# Designing a minibinder against PhnG

The binder covered a stretch of β-sheet and the neighbouring N-terminal helix of PhnG, a phosphonate C-P lyase system protein from Burkholderiales. This surface mixed valines, leucines and a tyrosine with several arginines. The binder, 64 residues long, laid two helices against it.

Target: MTQAQCNARRDWLWALVHASRERLQSAATRMLAPHRFEGLREPETGLVMVRGRMGGTGDSFNLGEATVARCVQRLIDPQGLHFVGVGYRLGRDLELVRWIAQFDALLQHPAHQADLLRSFIDPLRDEIHATRAAHAREVEASRVQFQTLDPQVAS

Starting binder: GIEFEDKEEALEYIEEIFIEFANRASRTGNPEKIEQGIDLFEELLDEGRISPDEVSKILDELFQ

Structure prediction before any mutation:
């Protein structure tokens, strides 16, 4: 397995994980319906403890328990090829992780990979980056406002 | 240890670890290793062992 193959797989997993539910639901309806999948691990939730350190103050923090959802699917290929996909992310949206796993399996299939990358993954990645850029500007604006020590001063 | 600016950054990093897990796991094509790996990886998160070096080492051991 080449580094380019590893990067491509990581890139489409990133896009799938950060996609909105509505975007994935719409895509799943069109693009997954023609294919058959086998559930190797049914969608389930779990609980993990999330810990780390908060910068700026140096204080340790315990984010607490976080819900994760995970699912494993296999693409059923008439020619006998074997592709296993994994959906795994924070939250409890079981349908979402099923779609992620199914897309991950389908994207590994050489007959579908190029078309799905061009028609679905690349546009999705661009949408996510645009949303993140807009959010980053909102956070920066809030930080500037939050640093004001006199909330009663209206100019 | 890893330091974060805020909770949102911490959650995003955890999501990136899950993406890397899925990337490594999906390459194996072995459902039993993936299932075992999910259990072990979530246990490591519970223990707070989330540094890039620890994650990389565990994923190498799980999925080679």
């Amino acid at each position: 397995m080449t580094q380019a193959q590893c990067n491509a797989r990581r890139d489409w997993l990133w896009a799938l994980v950060h996609a909105s539910r509505e975007r994935l639901q719409s895509a799943a309806t069109r693009m997954l319906a023609p294919h058959r999948f086998e559930g190797l691990r049914e969608p389930e939730t779990g609980l993990v403890m999330v810990r780390g350190r908060m910068g700026g103050t140096g204080d340790s923090f315990n984010l607490g328990e976080a819900t994760v959802a995970r699912c494993v699917q296999r693409l059923i290929d008439p020619q006998g090829l074997h592709f296993v996909g994994v959906g795994y992310r924070l939250g409890r949206d079981l349908e979402l992780v099923r779609w992620i796993a199914q897309f991950d399996a389908l994207l590994q299939h050489p007959a579908h990979q190029a078309d799905l990358l061009r028609s679905f993954i690349d546009p999705l990645r661009d949408e996510i980056h645009a949303t993140r850029a807009a959010h980053a500007r909102e956070v920066e604006a809030s930080r500037v406002q939050f640093q004001t020590l006199d909330p009663q001063v209206a100019s | 240890g890893i330091e974060f600016e805020d909770k949102e950054e911490a959650l995003e990093y955890i999501e990136e670890i899950f993406i890397e897990f899925a990337n490594r796991a999906s390459r194996t094509g072995n459902p039993e290793k993936i299932e075992q790996g999910i259990d072990l990886f979530e246990e490591l998160l519970d223990e707070g062992r989330i540094s890039p070096d620890e994650v990389s080492k565990i994923l190498d051991e799980l999925f080679q």

All structures and outcomes here came from computer prediction, and none was measured in an experiment. Each step mutated the parent sequence, meaning the best binder up to that point, and was judged against it.

## Helix 1 and the end of helix 2

Step 1 introduced E47->K, and the predicted effect was strongly negative. The glutamate had only grazed target R51, and the lysine found no stable partner. A positive charge may have been unwelcome near that arginine, though so marginal a contact hardly explained the size of the loss.

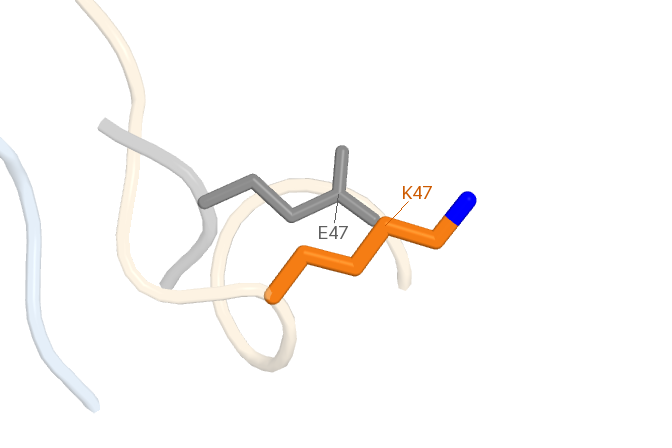
E47->K, with the old binder overlaid on the new pose and no target residue near enough to draw; close-ups show old side chains in gray, new ones in orange and target residues in blue. Here and below, any dashes link polar atoms that lie close in one sampled model; only those that persist from model to model count as bonds in the text.

Step 2 combined K7->F/N23->I/D46->A, and this design was predicted to bind more tightly. Where the lysine had hardly reached the target, F7 packed against target V50, L63 and G64. I23 kept the asparagine's contact with target R10 but not those with R9 and L13, while A46 gave up hydrogen bonds to target M49 and R51. An aromatic ring on a nonpolar patch was a plausible source of the gain, but no mutation was tested alone. All three entered the parent sequence.

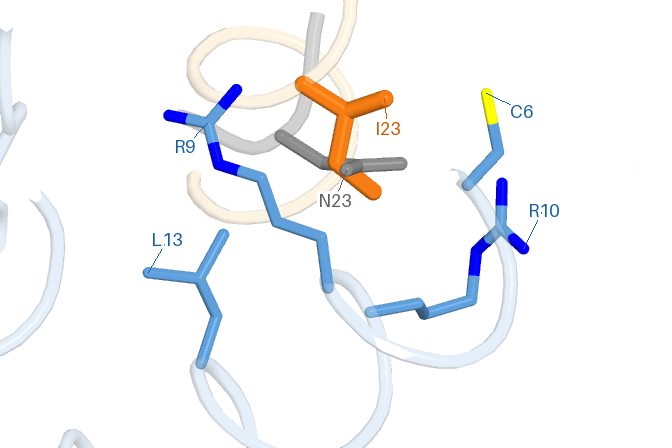
N23->I beside target C6, R9, R10 and L13.

In step 3, E3->R/E15->Y/A22->Y had a negative predicted effect. Binder E3 had formed a salt bridge with target R53 and a hydrogen bond with S60, and arginine kept neither. Y15 lay against target V17, H18 and R89, and Y22 still touched target V86. The whole pose shifted, which made blame hard to assign.

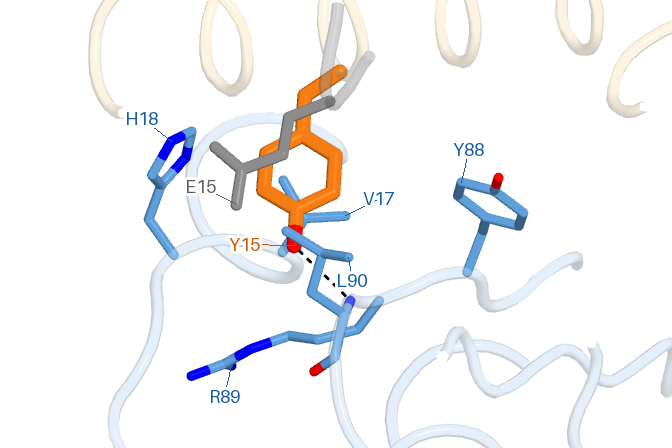
E15->Y beside target V17, H18, Y88, R89 and L90.

Step 4 made I19->G, and the binder was predicted to bind far more weakly. The isoleucine had rested on R10, L13 and W14 of the target's helix, and without it no reliable pose was found. Glycine removes that hydrophobic packing and also tends to destabilize helices, so both probably mattered.

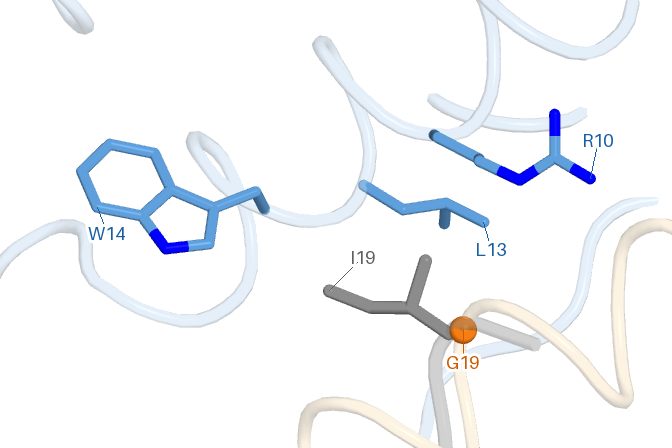
I19->G beside target R10, L13 and W14.

For F7->L/E42->M in step 5, the predicted effect was large and negative. L7 still met target V50 and G64 but no longer L63. Binder E42 had made a salt bridge with target R70 and a hydrogen bond with Y88, which methionine traded for packing on V68 and R70. Either the smaller side chain or the lost polar bonds could have been responsible.

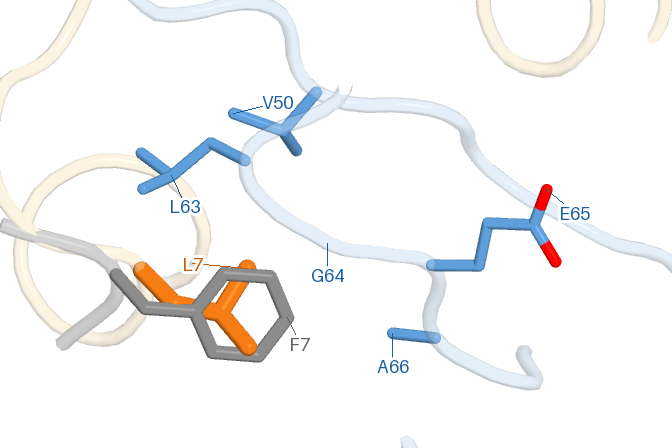
F7->L beside target V50, L63, G64, E65 and A66.

Step 6 paired I14->V/E20->A, giving much weaker predicted binding. Binder I14 had packed on target V48, which the shorter valine scarcely reached, and A20 could not keep the salt bridge to target R10. Both mutations shortened a side chain that had been in contact.

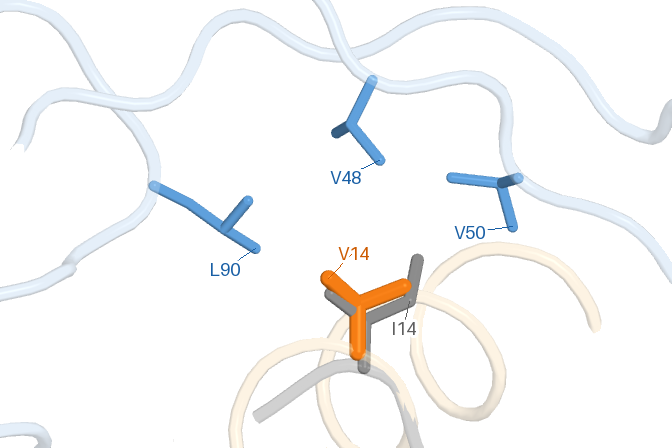
I14->V beside target V48, V50 and L90.

A10->V followed in step 7, with a sharply negative predicted effect. Both residues packed on target V50, but with valine, binder E3 and F4 lost their contacts with target R51. The extra bulk may have propped the binder's N-terminus away from the sheet, although those same contacts also vanished in variants mutated elsewhere.

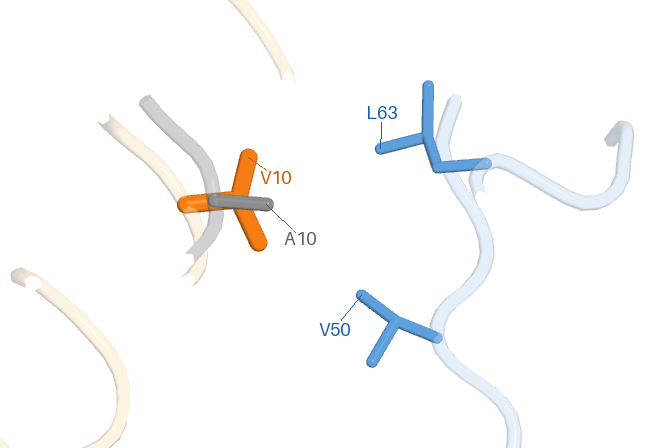
A10->V beside target V50 and L63.

With A22->E in step 8, the design was predicted to bind much more weakly. The alanine had sat against target V86. Glutamate kept that contact and added L13, but brought its charge close to target D104. Like-charge repulsion and a carboxylate among nonpolar groups were the likely costs.

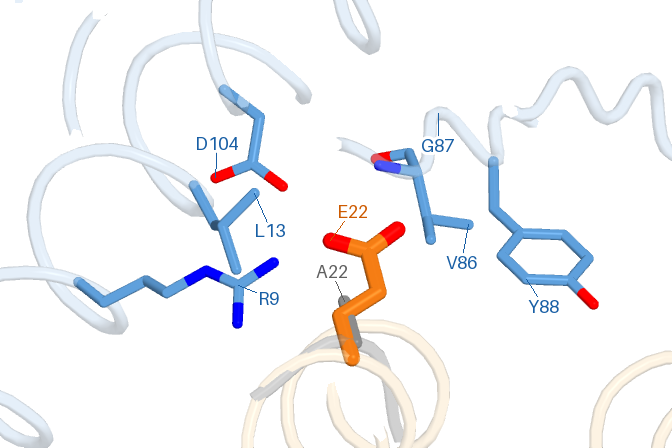
A22->E beside target R9, L13, V86, G87, Y88 and D104.

## The middle of the sheet and its edges

Step 9 tried F18->M, and the predicted effect was positive. Methionine touched the same target residues as phenylalanine had: V68, Y88, R89 and L90. The contacts therefore did not explain the gain, though a flexible chain may have fitted more easily than a rigid ring. M18 was carried forward.

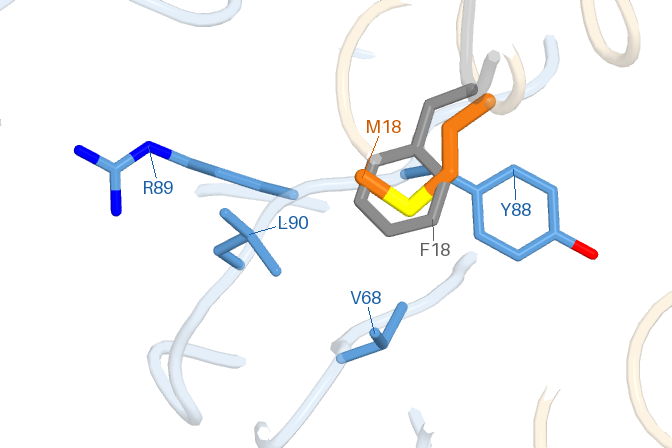
F18->M beside target V68, Y88, R89 and L90.

The step 10 design, I38->V/L45->M, was predicted to bind more tightly. Binder position 38 moved from target R41 and V72 to R70. M45 kept the leucine's packing on target V48 and its backbone hydrogen bond with M49, and also reached Y88. Both mutations joined the parent sequence, though this step could not separate their contributions.

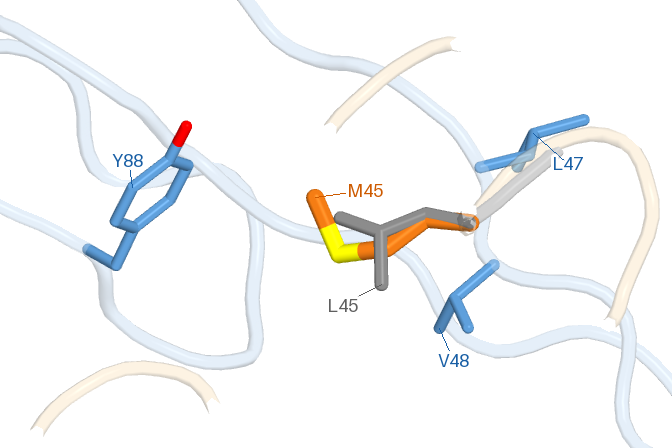
L45->M beside target L47, V48 and Y88.

Step 11 placed G48->W in the loop after helix 2, and the predicted effect was strongly negative. The glycine had been at the fringe of the interface, whereas tryptophan packed on target R51, R53 and S60. Binder E3 used those same residues and lost its packing on R51. The ring may have crowded it, or the loop may have needed glycine's flexibility.

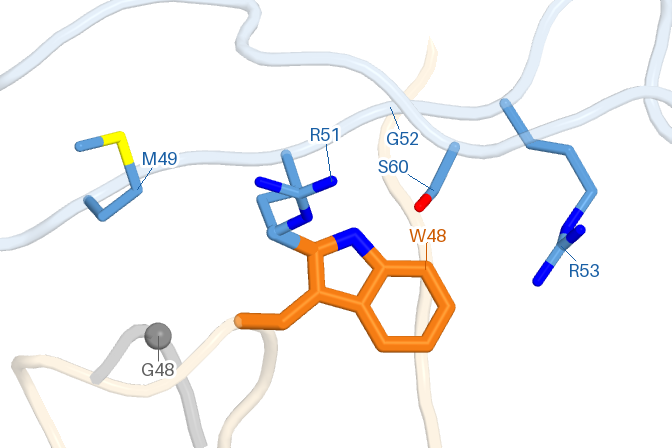
G48->W beside target M49, R51, G52, R53 and S60.

Weaker binding was predicted for A22->S/P31->D in step 12. S22 stayed on target V86 and added a hydrogen bond to its backbone. D31 exchanged the proline's packing on target V84 for contact with L40, a salt bridge with R74 and a hydrogen bond with H82. Polar groups must shed water to form such bonds, which may be why they did not pay off.

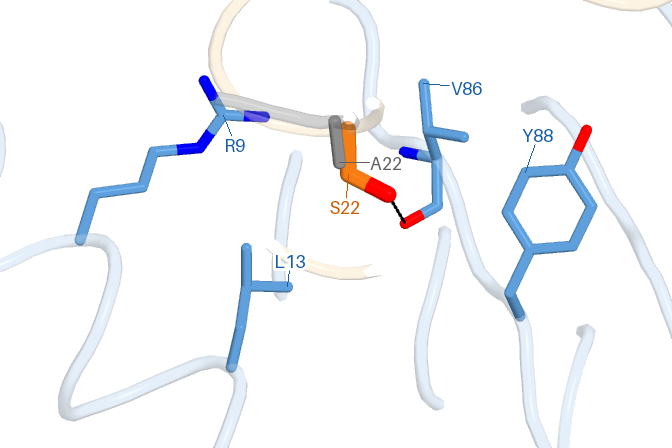
A22->S beside target R9, L13, V86 and Y88.

Step 13 made E20->Q, and its predicted effect was negative. Glutamine is nearly the same size but neutral, and the salt bridge to target R10 disappeared. Binder E16 paired with R10 instead, without making up the loss. Together with step 6, this suggested that the charge at position 20 mattered.

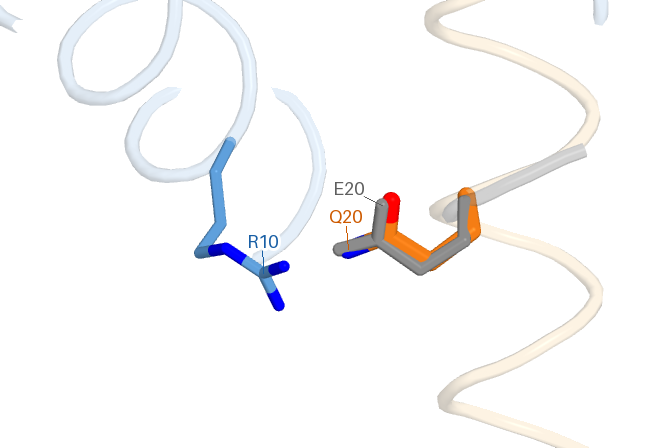
E20->Q beside target R10.

In step 14, I34->M was predicted to weaken binding. Methionine added target V86 to the isoleucine's contact with V84, but binder P31, E35 and V38 lost packing on target V84, L40 and R70, respectively. The longer side chain seemed to unsettle its neighbours along helix 2.

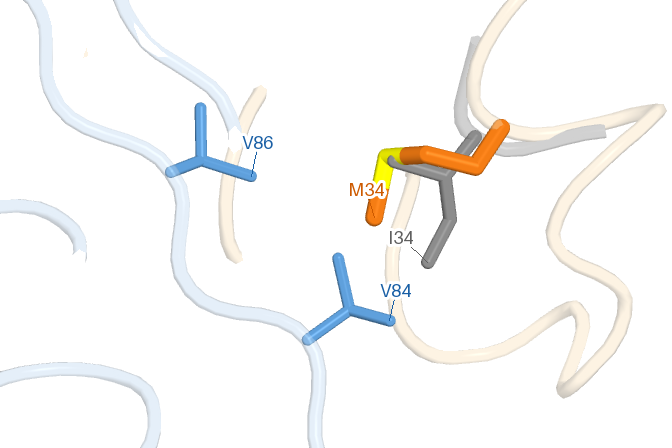
I34->M beside target V84 and V86.

## Both helices and their flanking loops

Step 15 brought together L11->V/M18->I/S26->E, with a large negative predicted effect. V11 still packed on target L90, but I18 kept only target Y88, losing V68 and R89. E26 replaced the serine's hydrogen bond to target R9 with packing on M1, R9 and Q108. The shorter reach of the branched isoleucine was one possible cause, but it was not isolated.

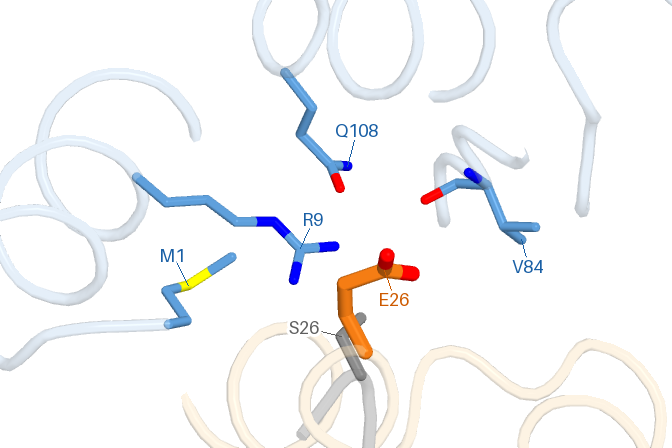
S26->E beside target M1, R9, V84 and Q108.

Step 16, E3->V/A10->G, gave a binder predicted to bind more weakly. V3 still lay on target G52 and R53 but could form neither the salt bridge with R53 nor the hydrogen bond with S60. G10 all but lost target V50. Alongside step 7, this suggested that alanine was about the right size, although the loss of E3 could also account for the result.

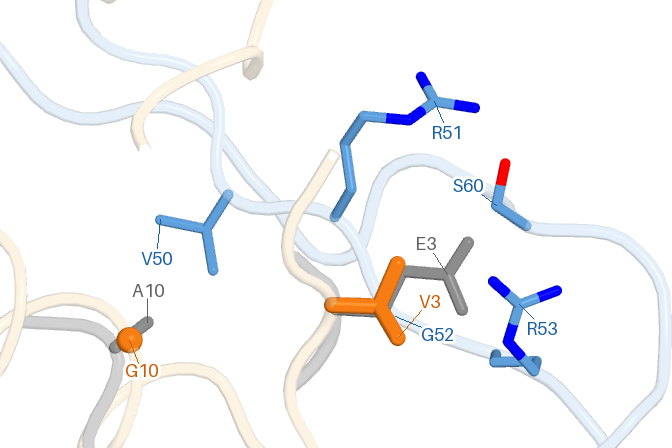
E3->V/A10->G beside target V50, R51, G52, R53 and S60.

For I34->F in step 17, the predicted effect was strongly negative. The ring left target V84 for V86, and distant contacts slipped too, including binder M18 on target V68. As with methionine, a bulkier or longer residue here appeared to disturb how the binder sat on the sheet.

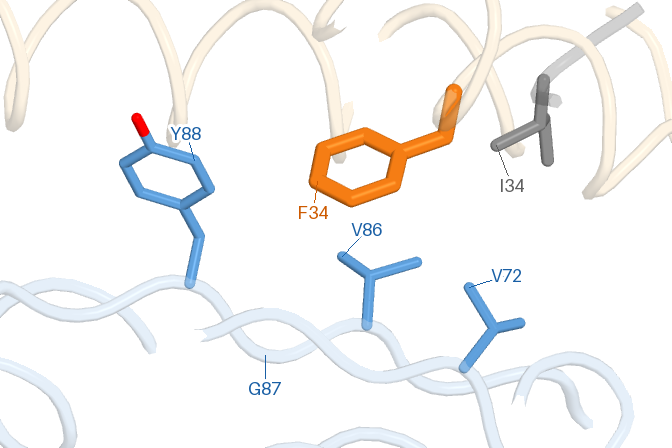
I34->F, with the old binder overlaid on the new pose, beside target V72, V86, G87 and Y88.

Step 18 introduced R27->K/G48->D, and predicted binding was far weaker. Both positions gained contact: K27 packed on target C6, and D48 formed a salt bridge with target R51. Binder E3, however, lost its hold on target R51, G52 and S60. This echoed step 11 and hinted that a side chain at position 48 interfered with the N-terminus, though K27 could not be excluded.

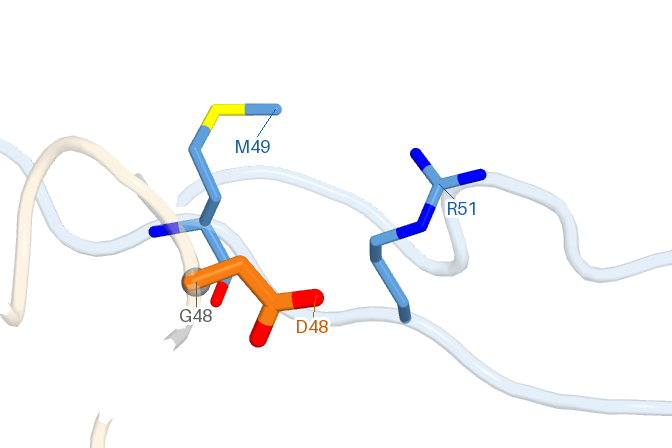
G48->D beside target M49 and R51.

Step 19 made the reversion M45->L, and the predicted effect was negative. Leucine kept target V48 and the backbone hydrogen bond with M49 but fell short of Y88. Because V38 remained in place, this showed that methionine helped in its own right, probably through its longer reach.

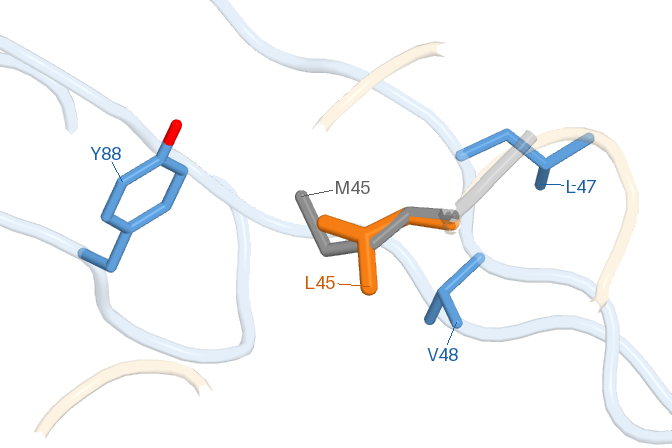
M45->L beside target L47, V48 and Y88.

## The interface as a whole

The best design was the one from step 10, carrying K7->F/F18->M/N23->I/I38->V/L45->M/D46->A. It was predicted to bind far more tightly than the starting binder, with a confidently modelled interface.

Best binder: GIEFEDFEEALEYIEEIMIEFAIRASRTGNPEKIEQGVDLFEELMAEGRISPDEVSKILDELFQ

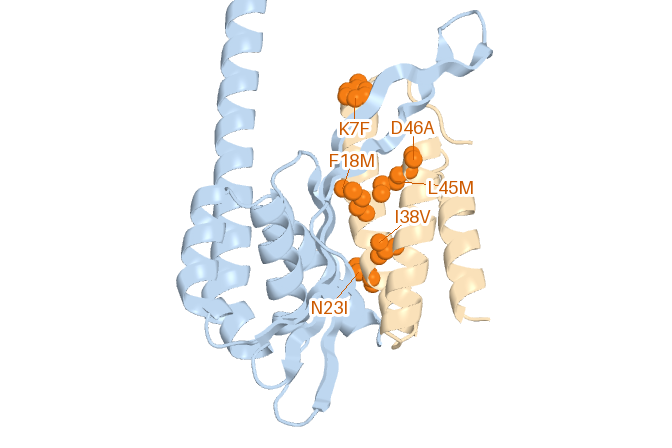
The whole final complex, with the target in pale blue, the binder in pale orange and side chains that differ from the start as orange spheres.

The predictions favored a hydrophobic centre with closely fitted side chains. Binder I19 anchored on target L13 and W14, and methionines at binder positions 18 and 45 both reached target Y88. Binder F7 on target V50 and I14 on V48 extended this surface, though they were only mutated in combination. Alanine was preferred at binder positions 10 and 22, facing target V50 and V86, and isoleucine at 34, facing V84.

Around that centre, the predictions favored acidic residues opposite the target's arginines: binder E20 with R10 and, on less direct evidence, E3 with R53 and E42 with R70. They disfavored glycine at binder position 19, larger residues at 10 and 34, a negative charge at 22, lysine at 47 and replacing the loop glycine at 48. New contacts alone were a poor guide, since several came at the expense of those the binder already had.